The site on TsaE, a tRNA threonylcarbamoyladenosine biosynthesis protein from Flavobacteriales, posed a mixed chemical problem. Its largely helical surface set lysines and acidic residues among aliphatic side chains, so a binder covering it would meet both signs of charge as well as nonpolar surface.

Target sequence: MYSYKAHTVDDLIKPAKKIVSLINDHSIFTFKGDMGSGKTTLIGVVCKLLETEPASSPTYAIINSYKSTKIGDVFHFDCYRLNNQNEAIESGLDEIIYSGSPCFIEWADKIQNLLPNKFVEVKIEPHNTYRTITITL

The starting binder was a 119-residue nanobody: QVQLQESGGGLVQAGGSLRLSCAASGTTVSSYLMGWYRQAPGKQREWVAGILSSGSTMYADFVKGRFTISRDNAKNTVFLQMNSLKPEDTAVYYCNRDDLFKDDDSDPWGKGTQVTVSS

Modelled complex:
Amino acid sequence: MYSYKAHTVDDLIKPAKKIVSLINDHSIFTFKGDMGSGKTTLIGVVCKLLETEPASSPTYAIINSYKSTKIGDVFHFDCYRLNNQNEAIESGLDEIIYSGSPCFIEWADKIQNLLPNKFVEVKIEPHNTYRTITITL
Amino acid sequence: QVQLQESGGGLVQAGGSLRLSCAASGTTVSSYLMGWYRQAPGKQREWVAGILSSGSTMYADFVKGRFTISRDNAKNTVFLQMNSLKPEDTAVYYCNRDDLFKDDDSDPWGKGTQVTVSS
Repeated sequence: MYSYKAHTVDDLIKPAKKIVSLINDHSIFTFKGDMGSGKTTLIGVVCKLLETEPASSPTYAIINSYKSTKIGDVFHFDCYRLNNQNEAIESGLDEIIYSGSPCFIEWADKIQNLLPNKFVEVKIEPHNTYRTITITL
Repeated sequence: QVQLQESGGGLVQAGGSLRLSCAASGTTVSSYLMGWYRQAPGKQREWVAGILSSGSTMYADFVKGRFTISRDNAKNTVFLQMNSLKPEDTAVYYCNRDDLFKDDDSDPWGKGTQVTVSS
């Protein structure tokens, strides 16, 4: 378990570097926190470190595809508006989750049954003037 | 063995400029995330700027467009151009190399270069 305190976006560099260092051993990363907690921002820093570019037009609203010159395909799932897990399966999320490509997943409770037994959990907890970011393997 | 040598610091009046250099040996600066950091007395070392292998740059918010990171691949050197310097920029400045896909930031910190901004 790794823990980081972040007062500003600049403080996200350390937890983002840690997430990148885990990609060789893990493909599934869930990001847990309330709306506006910084999940998408942290994912953005990770994607910048991986030097990603958006792939062609997205096929589905909940899947954002990227190409990294360092590691190949990278996916960002925003499951917030997902109604049920059958919708996720029909969209092909299960195929991508088990593809071996890194997946950064917001609102992963919406697809709990599709997740593998082992994944990295990134939890962002707000406080008055800072965030705590906890990475659990 | 990786060695990073910082230079270019000095005493400058507020509003002035300095250009810091980080000469590298035992590594290729264009292959890694290269960063500038600073540490003022009694404070934690803080990240200032970074340059990715692609040449893409990143800056801390307090930079506010005053600093520019760059590199010269032929000289294997990273630079920090610092303009519109303020007394709060007074610190020892360090460069460091980051291998993003290793779980260990094992490179030792160099001696750094002192920047002192007088009012």

All structures and binding effects described here were computed, and none was measured. Residues are numbered sequentially along each chain, without an antibody scheme. Each candidate was made by changing the incumbent, the best binder design up to that point, and was compared with it.

## Candidate 1: Ser53→Asp

With Ser53→Asp, binding was expected to increase, and the change was kept. In the binder's CDR2, serine had hydrogen-bonded to target Glu51 and Lys70. Aspartate formed a salt bridge with Lys70, which presumably outweighed the cost of placing a negative charge near Glu51.

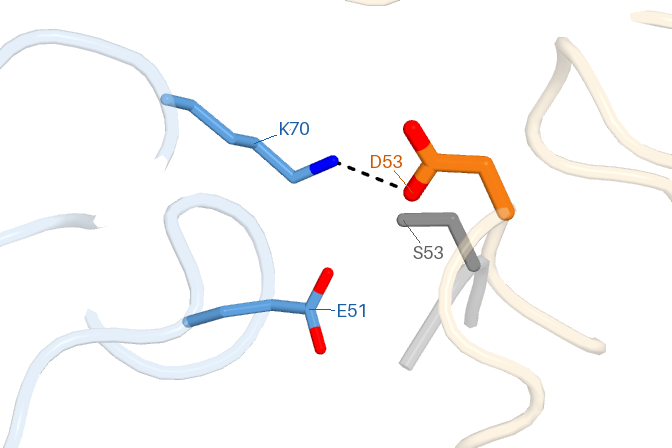
Ser53→Asp beside target Glu51 and Lys70, with the old side chain gray, the new one orange and target residues blue. Here and below, any dashes link polar atoms that lie close in one sampled model; the text follows the consensus of the predictions, so the two can differ.

## Candidate 2: Leu52→Ile

The next change was Leu52→Ile. It hurt predicted binding and was dropped. Both side chains rested against target Glu51, but binder Tyr37 and Asp98 switched from target Lys17 to Lys14, and binder Leu33 lost contact with Lys17. Branching nearer the backbone may have shifted how the binder sat.

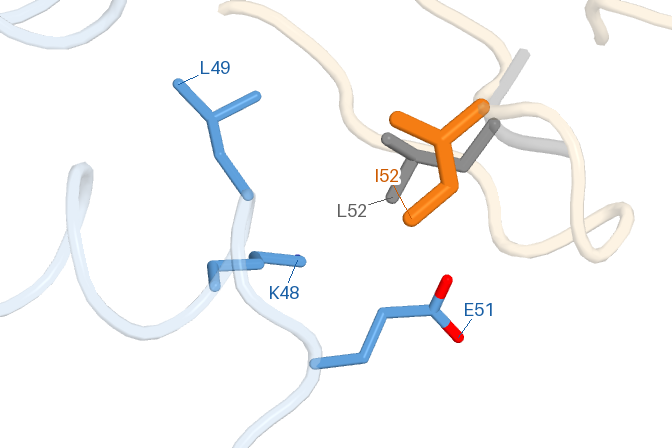
Leu52→Ile with target Lys48, Leu49 and Glu51.

## Candidate 3: Leu52→Ile + Phe101→Ser

Taking on Leu52→Ile + Phe101→Ser resulted in a large predicted loss of binding, and the incumbent stayed. Phe101, in CDR3, had lain against target Val20, Leu50, Lys70 and Ile71, a largely nonpolar patch that serine would cover poorly. The candidate could not be placed reliably on the target, however, and Ile52 had been unfavorable alone, so serine's role was only inferred from the deeper loss.

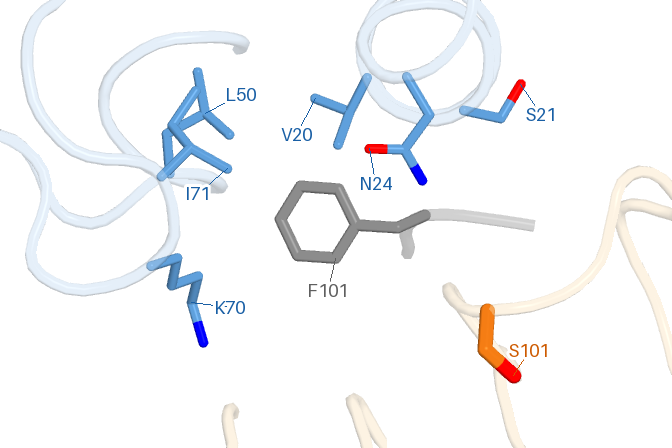
Phe101→Ser, overlaid on the incumbent's pose, with target Val20, Leu50, Lys70 and Ile71.

## Candidate 4: Phe101→Leu

Once Phe101→Leu was introduced, binding was expected to stay about level with the incumbent, which was retained. Leucine preserved a backbone hydrogen bond to target Asn24 but, of the ring's packing partners, kept only Ile71. Binder Leu100 and Asp103 gained contacts with target Val20 and Leu22, respectively, perhaps compensating for the smaller hydrophobic side chain.

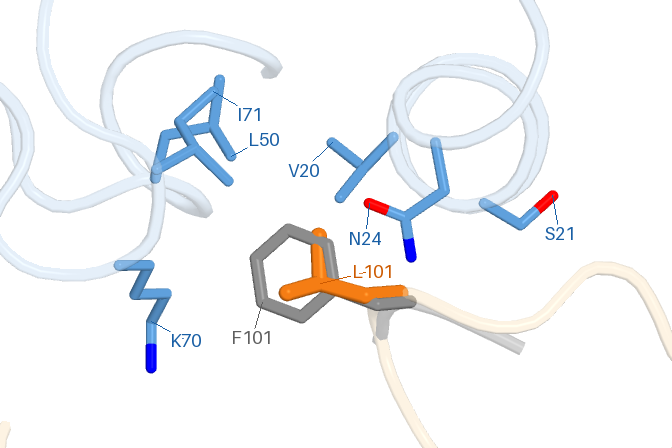
Phe101→Leu with target Val20, Asn24, Leu50, Lys70 and Ile71.

## Candidate 5: Asp98→Asn

This candidate carried Asp98→Asn. It badly hurt modelled binding and was discarded. The neutral amide in CDR3 still touched target Lys17 but gave up aspartate's salt bridge to it, and binder Leu33 and Tyr37 lost their contacts with that lysine too. New contacts from the binder's Asp99 backbone and Leu100 apparently did not compensate.

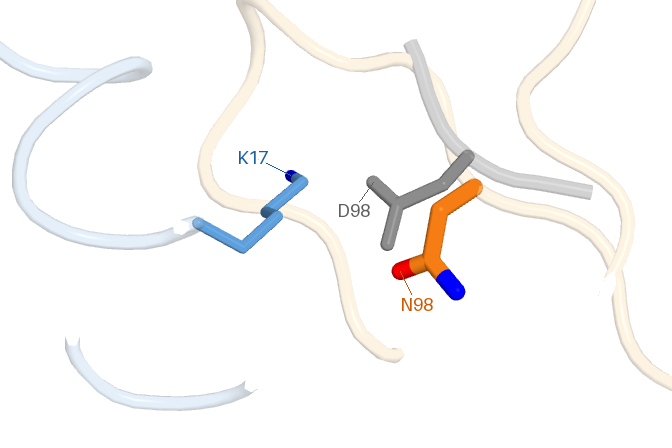
Asp98→Asn beside target Lys17.

## Candidate 6: Asp98→Ser

The predicted result of Asp98→Ser was an improvement in binding, and this candidate became the incumbent. Serine hydrogen-bonded to target Lys17 while binder Asp107 took over the salt bridge, and binder Leu100 reached target Lys70. A charge at position 98 was therefore dispensable in the model. The small hydroxyl may have let other partners gather around the lysine in a way that asparagine had not.

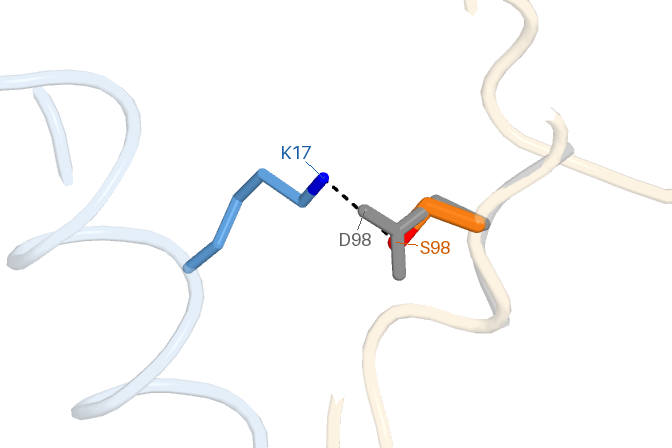
Asp98→Ser beside target Lys17.

## Candidate 7: Leu100→Val

With Leu100→Val, binding was expected to decrease, so leucine stayed. Valine maintained this CDR3 position's backbone hydrogen bond with target Ser21, but traded contacts with Leu49 and Lys70 for Val20. The shorter side chain probably lacked the reach to span this part of the target.

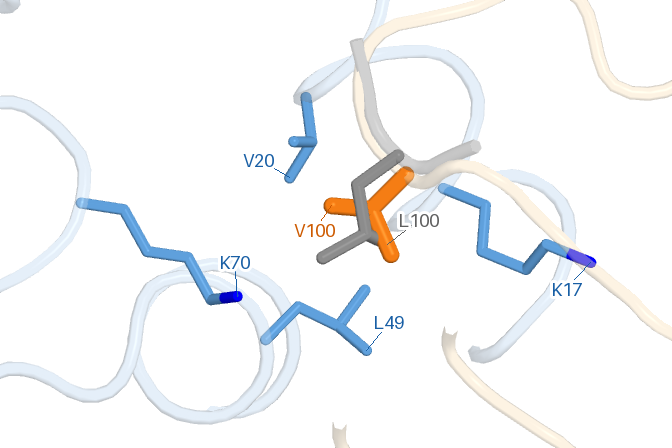
Leu100→Val with target Lys17, Val20, Leu49 and Lys70.

## Candidate 8: Lys102→Ser

Next came Lys102→Ser, which sharply weakened predicted binding and was rejected. The CDR3 lysine had only grazed target Ser21, and serine was similarly peripheral to Lys17 and Ser21. Elsewhere, binder Asp107 lost its salt bridge to target Lys17, while binder Leu100 gained target Val20. These contacts did not readily explain so large an effect.

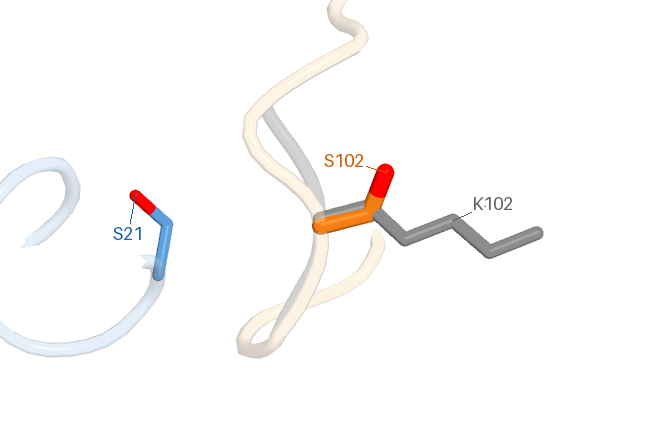
Lys102→Ser near target Ser21.

## Candidate 9: Ser54→His + Phe101→Val

Introducing Ser54→His + Phe101→Val produced a large computed loss of binding, and neither change was kept. In the incumbent, Ser54 of CDR2 hydrogen-bonded to target Glu51 and Phe101 covered the nonpolar patch. Histidine may have been too bulky or valine too short, but no dependable bound structure emerged and the two effects could not be separated.

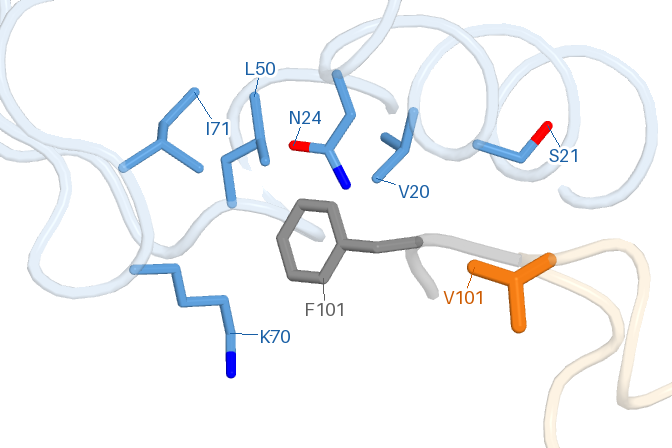
Phe101→Val, overlaid on the incumbent's pose, with target Val20, Leu50, Lys70 and Ile71.

## Candidate 10: Leu52→Phe + Ser106→Asp

Once Leu52→Phe + Ser106→Asp was applied, binding was expected to rise, and both changes were carried forward. Phenylalanine retained the contact with target Glu51 and added Leu49, although binder Leu33 lost touch with target Lys17. Position 106, in CDR3, made no persistent target contact before or after. Broader packing by the ring was a plausible cause, as was longer-range attraction between aspartate and the target's lysines, but neither change was tested alone.

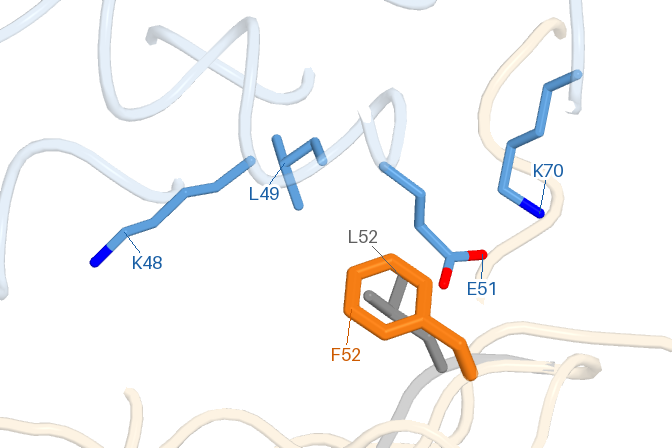
Leu52→Phe with target Lys48, Leu49, Glu51 and Lys70.

## Candidate 11: Asp53→Gly

The change here was Asp53→Gly. It severely hurt predicted binding, and aspartate was retained. Glycine removed the carboxylate that had paired with target Lys70 and may also have loosened CDR2. The candidate's placement was uncertain, but any relief of repulsion from target Glu51 seemed insufficient to offset the loss.

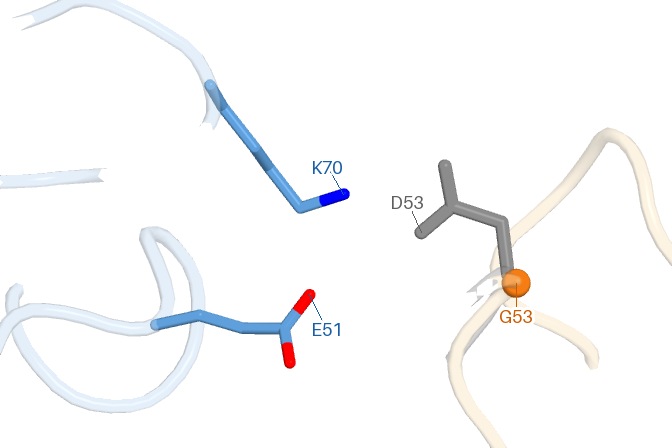
Asp53→Gly, overlaid on the incumbent's pose, with target Glu51 and Lys70.

## Candidate 12: Phe101→Arg

When the binder took on Phe101→Arg, the modelled result was a large loss of binding, leaving the incumbent in place. No trustworthy complex was obtained. Arginine would have brought a positive charge onto target Val20, Leu50 and Ile71, next to Lys70. Since leucine had been tolerated, the position appeared to need hydrophobic character more than an aromatic ring.

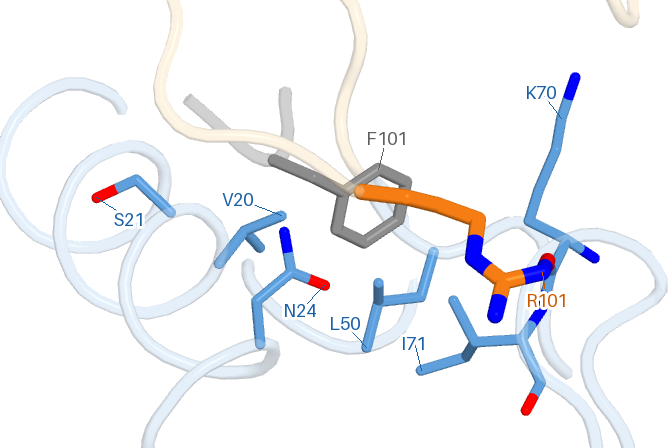
Phe101→Arg with target Val20, Leu50, Lys70 and Ile71.

## Candidate 13: Asn96→Ser + Leu100→Met

With Asn96→Ser + Leu100→Met, binding was expected to fall, and the pair was dropped. Serine lost the hydrogen bond that CDR3's Asn96 had made to target Lys17. Methionine still lay against target Val20 and Leu49, but lacked leucine's contact with Lys70 and its backbone hydrogen bond with Ser21. Either change could have been responsible.

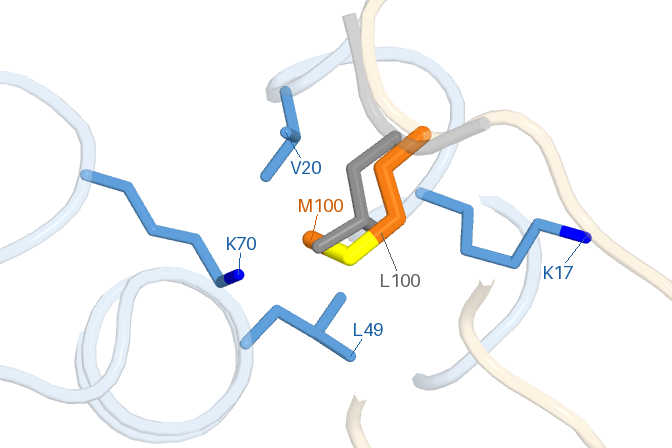
Leu100→Met with target Lys17, Val20, Leu49 and Lys70.

## Candidate 14: Leu33→Gly

This candidate introduced Leu33→Gly in CDR1. It greatly weakened computed binding and was set aside. Leucine had only brushed target Leu49, and the glycine variant had no well-defined bound position, so direct contacts did not explain the result. The side chain may have supported the neighboring binder loops.

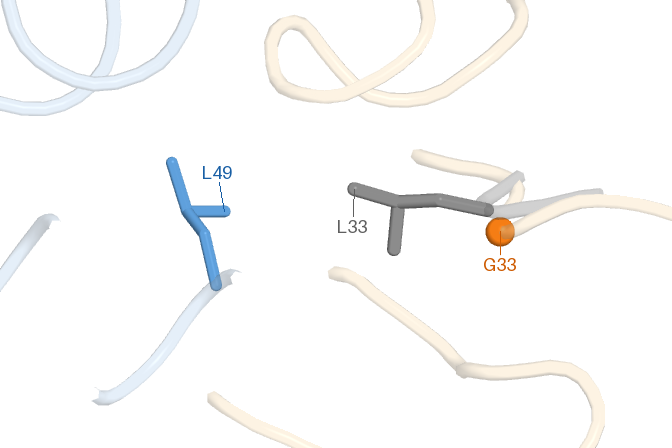
Leu33→Gly, overlaid on the incumbent's pose, with target Leu49.

## Candidate 15: Asp104→Pro

Taking on Asp104→Pro resulted in better predicted binding and a new incumbent. The CDR3 aspartate had formed a salt bridge with target Lys18, whereas proline nestled against both Lys17 and Lys18. Binder Glu46 no longer sat near the like charge of target Asp11, although binder Met58 lost target Lys48 and binder Asp107 lost its bridge to Lys17. Packing against the lysines' hydrocarbon stems, a stiffer loop or reduced repulsion may have outweighed those losses.

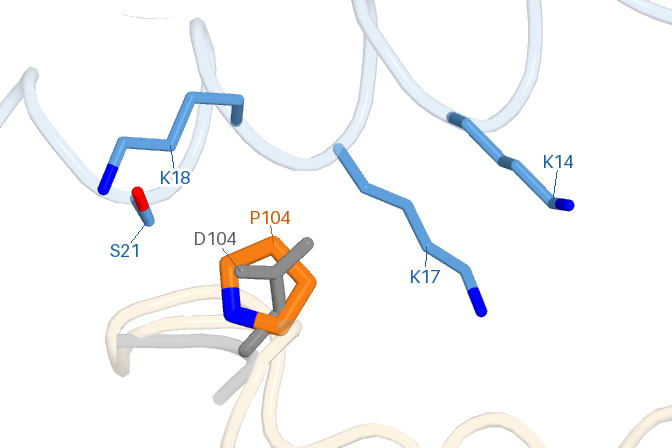
Asp104→Pro with target Lys14, Lys17, Lys18 and Ser21.

## Candidate 16: Leu100→Asn + Phe101→Lys

Once Leu100→Asn + Phe101→Lys was introduced, binding was expected to drop steeply, and the incumbent stood. Asparagine retained only the contact with target Val20, and lysine left the nonpolar patch, barely reaching target Asn24. Binder Met58 regained target Lys48. Loss of hydrophobic packing was the likely cause, though the share of each change was unresolved.

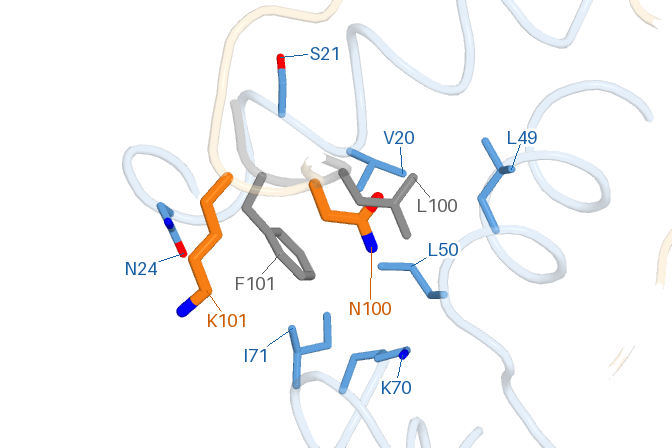
Leu100→Asn + Phe101→Lys with target Val20, Ser21, Asn24, Leu49, Leu50, Lys70 and Ile71.

## The final design and the target's preferences

Candidate 15 was the best overall, with predicted binding far better than that of the starting design. It carried Leu52→Phe + Ser53→Asp + Asp98→Ser + Asp104→Pro + Ser106→Asp, and its interface was modelled with confidence.

Final sequence: QVQLQESGGGLVQAGGSLRLSCAASGTTVSSYLMGWYRQAPGKQREWVAGIFDSGSTMYADFVKGRFTISRDNAKNTVFLQMNSLKPEDTAVYYCNRSDLFKDPDDDPWGKGTQVTVSS

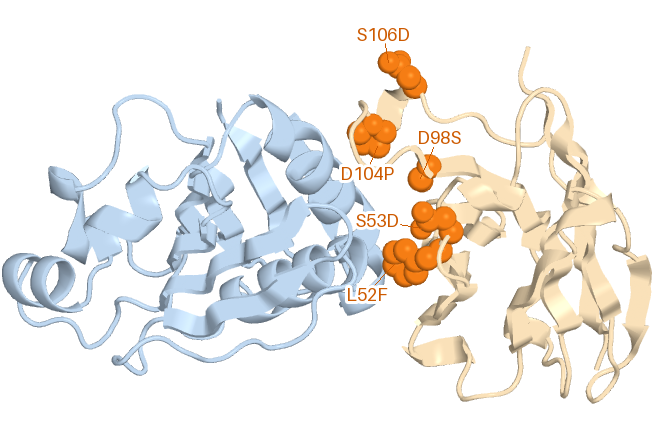
The whole final complex, with the target pale blue, the binder pale orange and side chains that differ from the start as orange spheres.

The predictions favored substantial hydrophobic side chains at binder positions 100 and 101, covering target Val20, Leu49, Leu50, Lys70 and Ile71. Leucine suited position 100, and phenylalanine or leucine suited 101. In CDR2 they favored aspartate at 53 opposite target Lys70, flanked by Ser54 bonding to target Glu51 and by Phe52, whose benefit was seen only together with Asp106.

Around target Lys17 and Lys18, neutral residues could outperform acidic ones: the predictions preferred a small hydroxyl at binder position 98 and proline at 104. Binder Tyr37 and Asn96 supplied further hydrogen bonds to Lys17, and Asp103 paired with Lys18. Framework Trp47 lay against target Asp10 and Ile13, but its importance was untested.

The predictions disfavored isoleucine at binder position 52, asparagine at 98, valine at 100, positive charge at 101 and glycine at 53, as well as the paired changes that placed serine or valine at 101. They also favored retaining binder Leu33 and Lys102, whose replacement was costly even though they scarcely touched the target.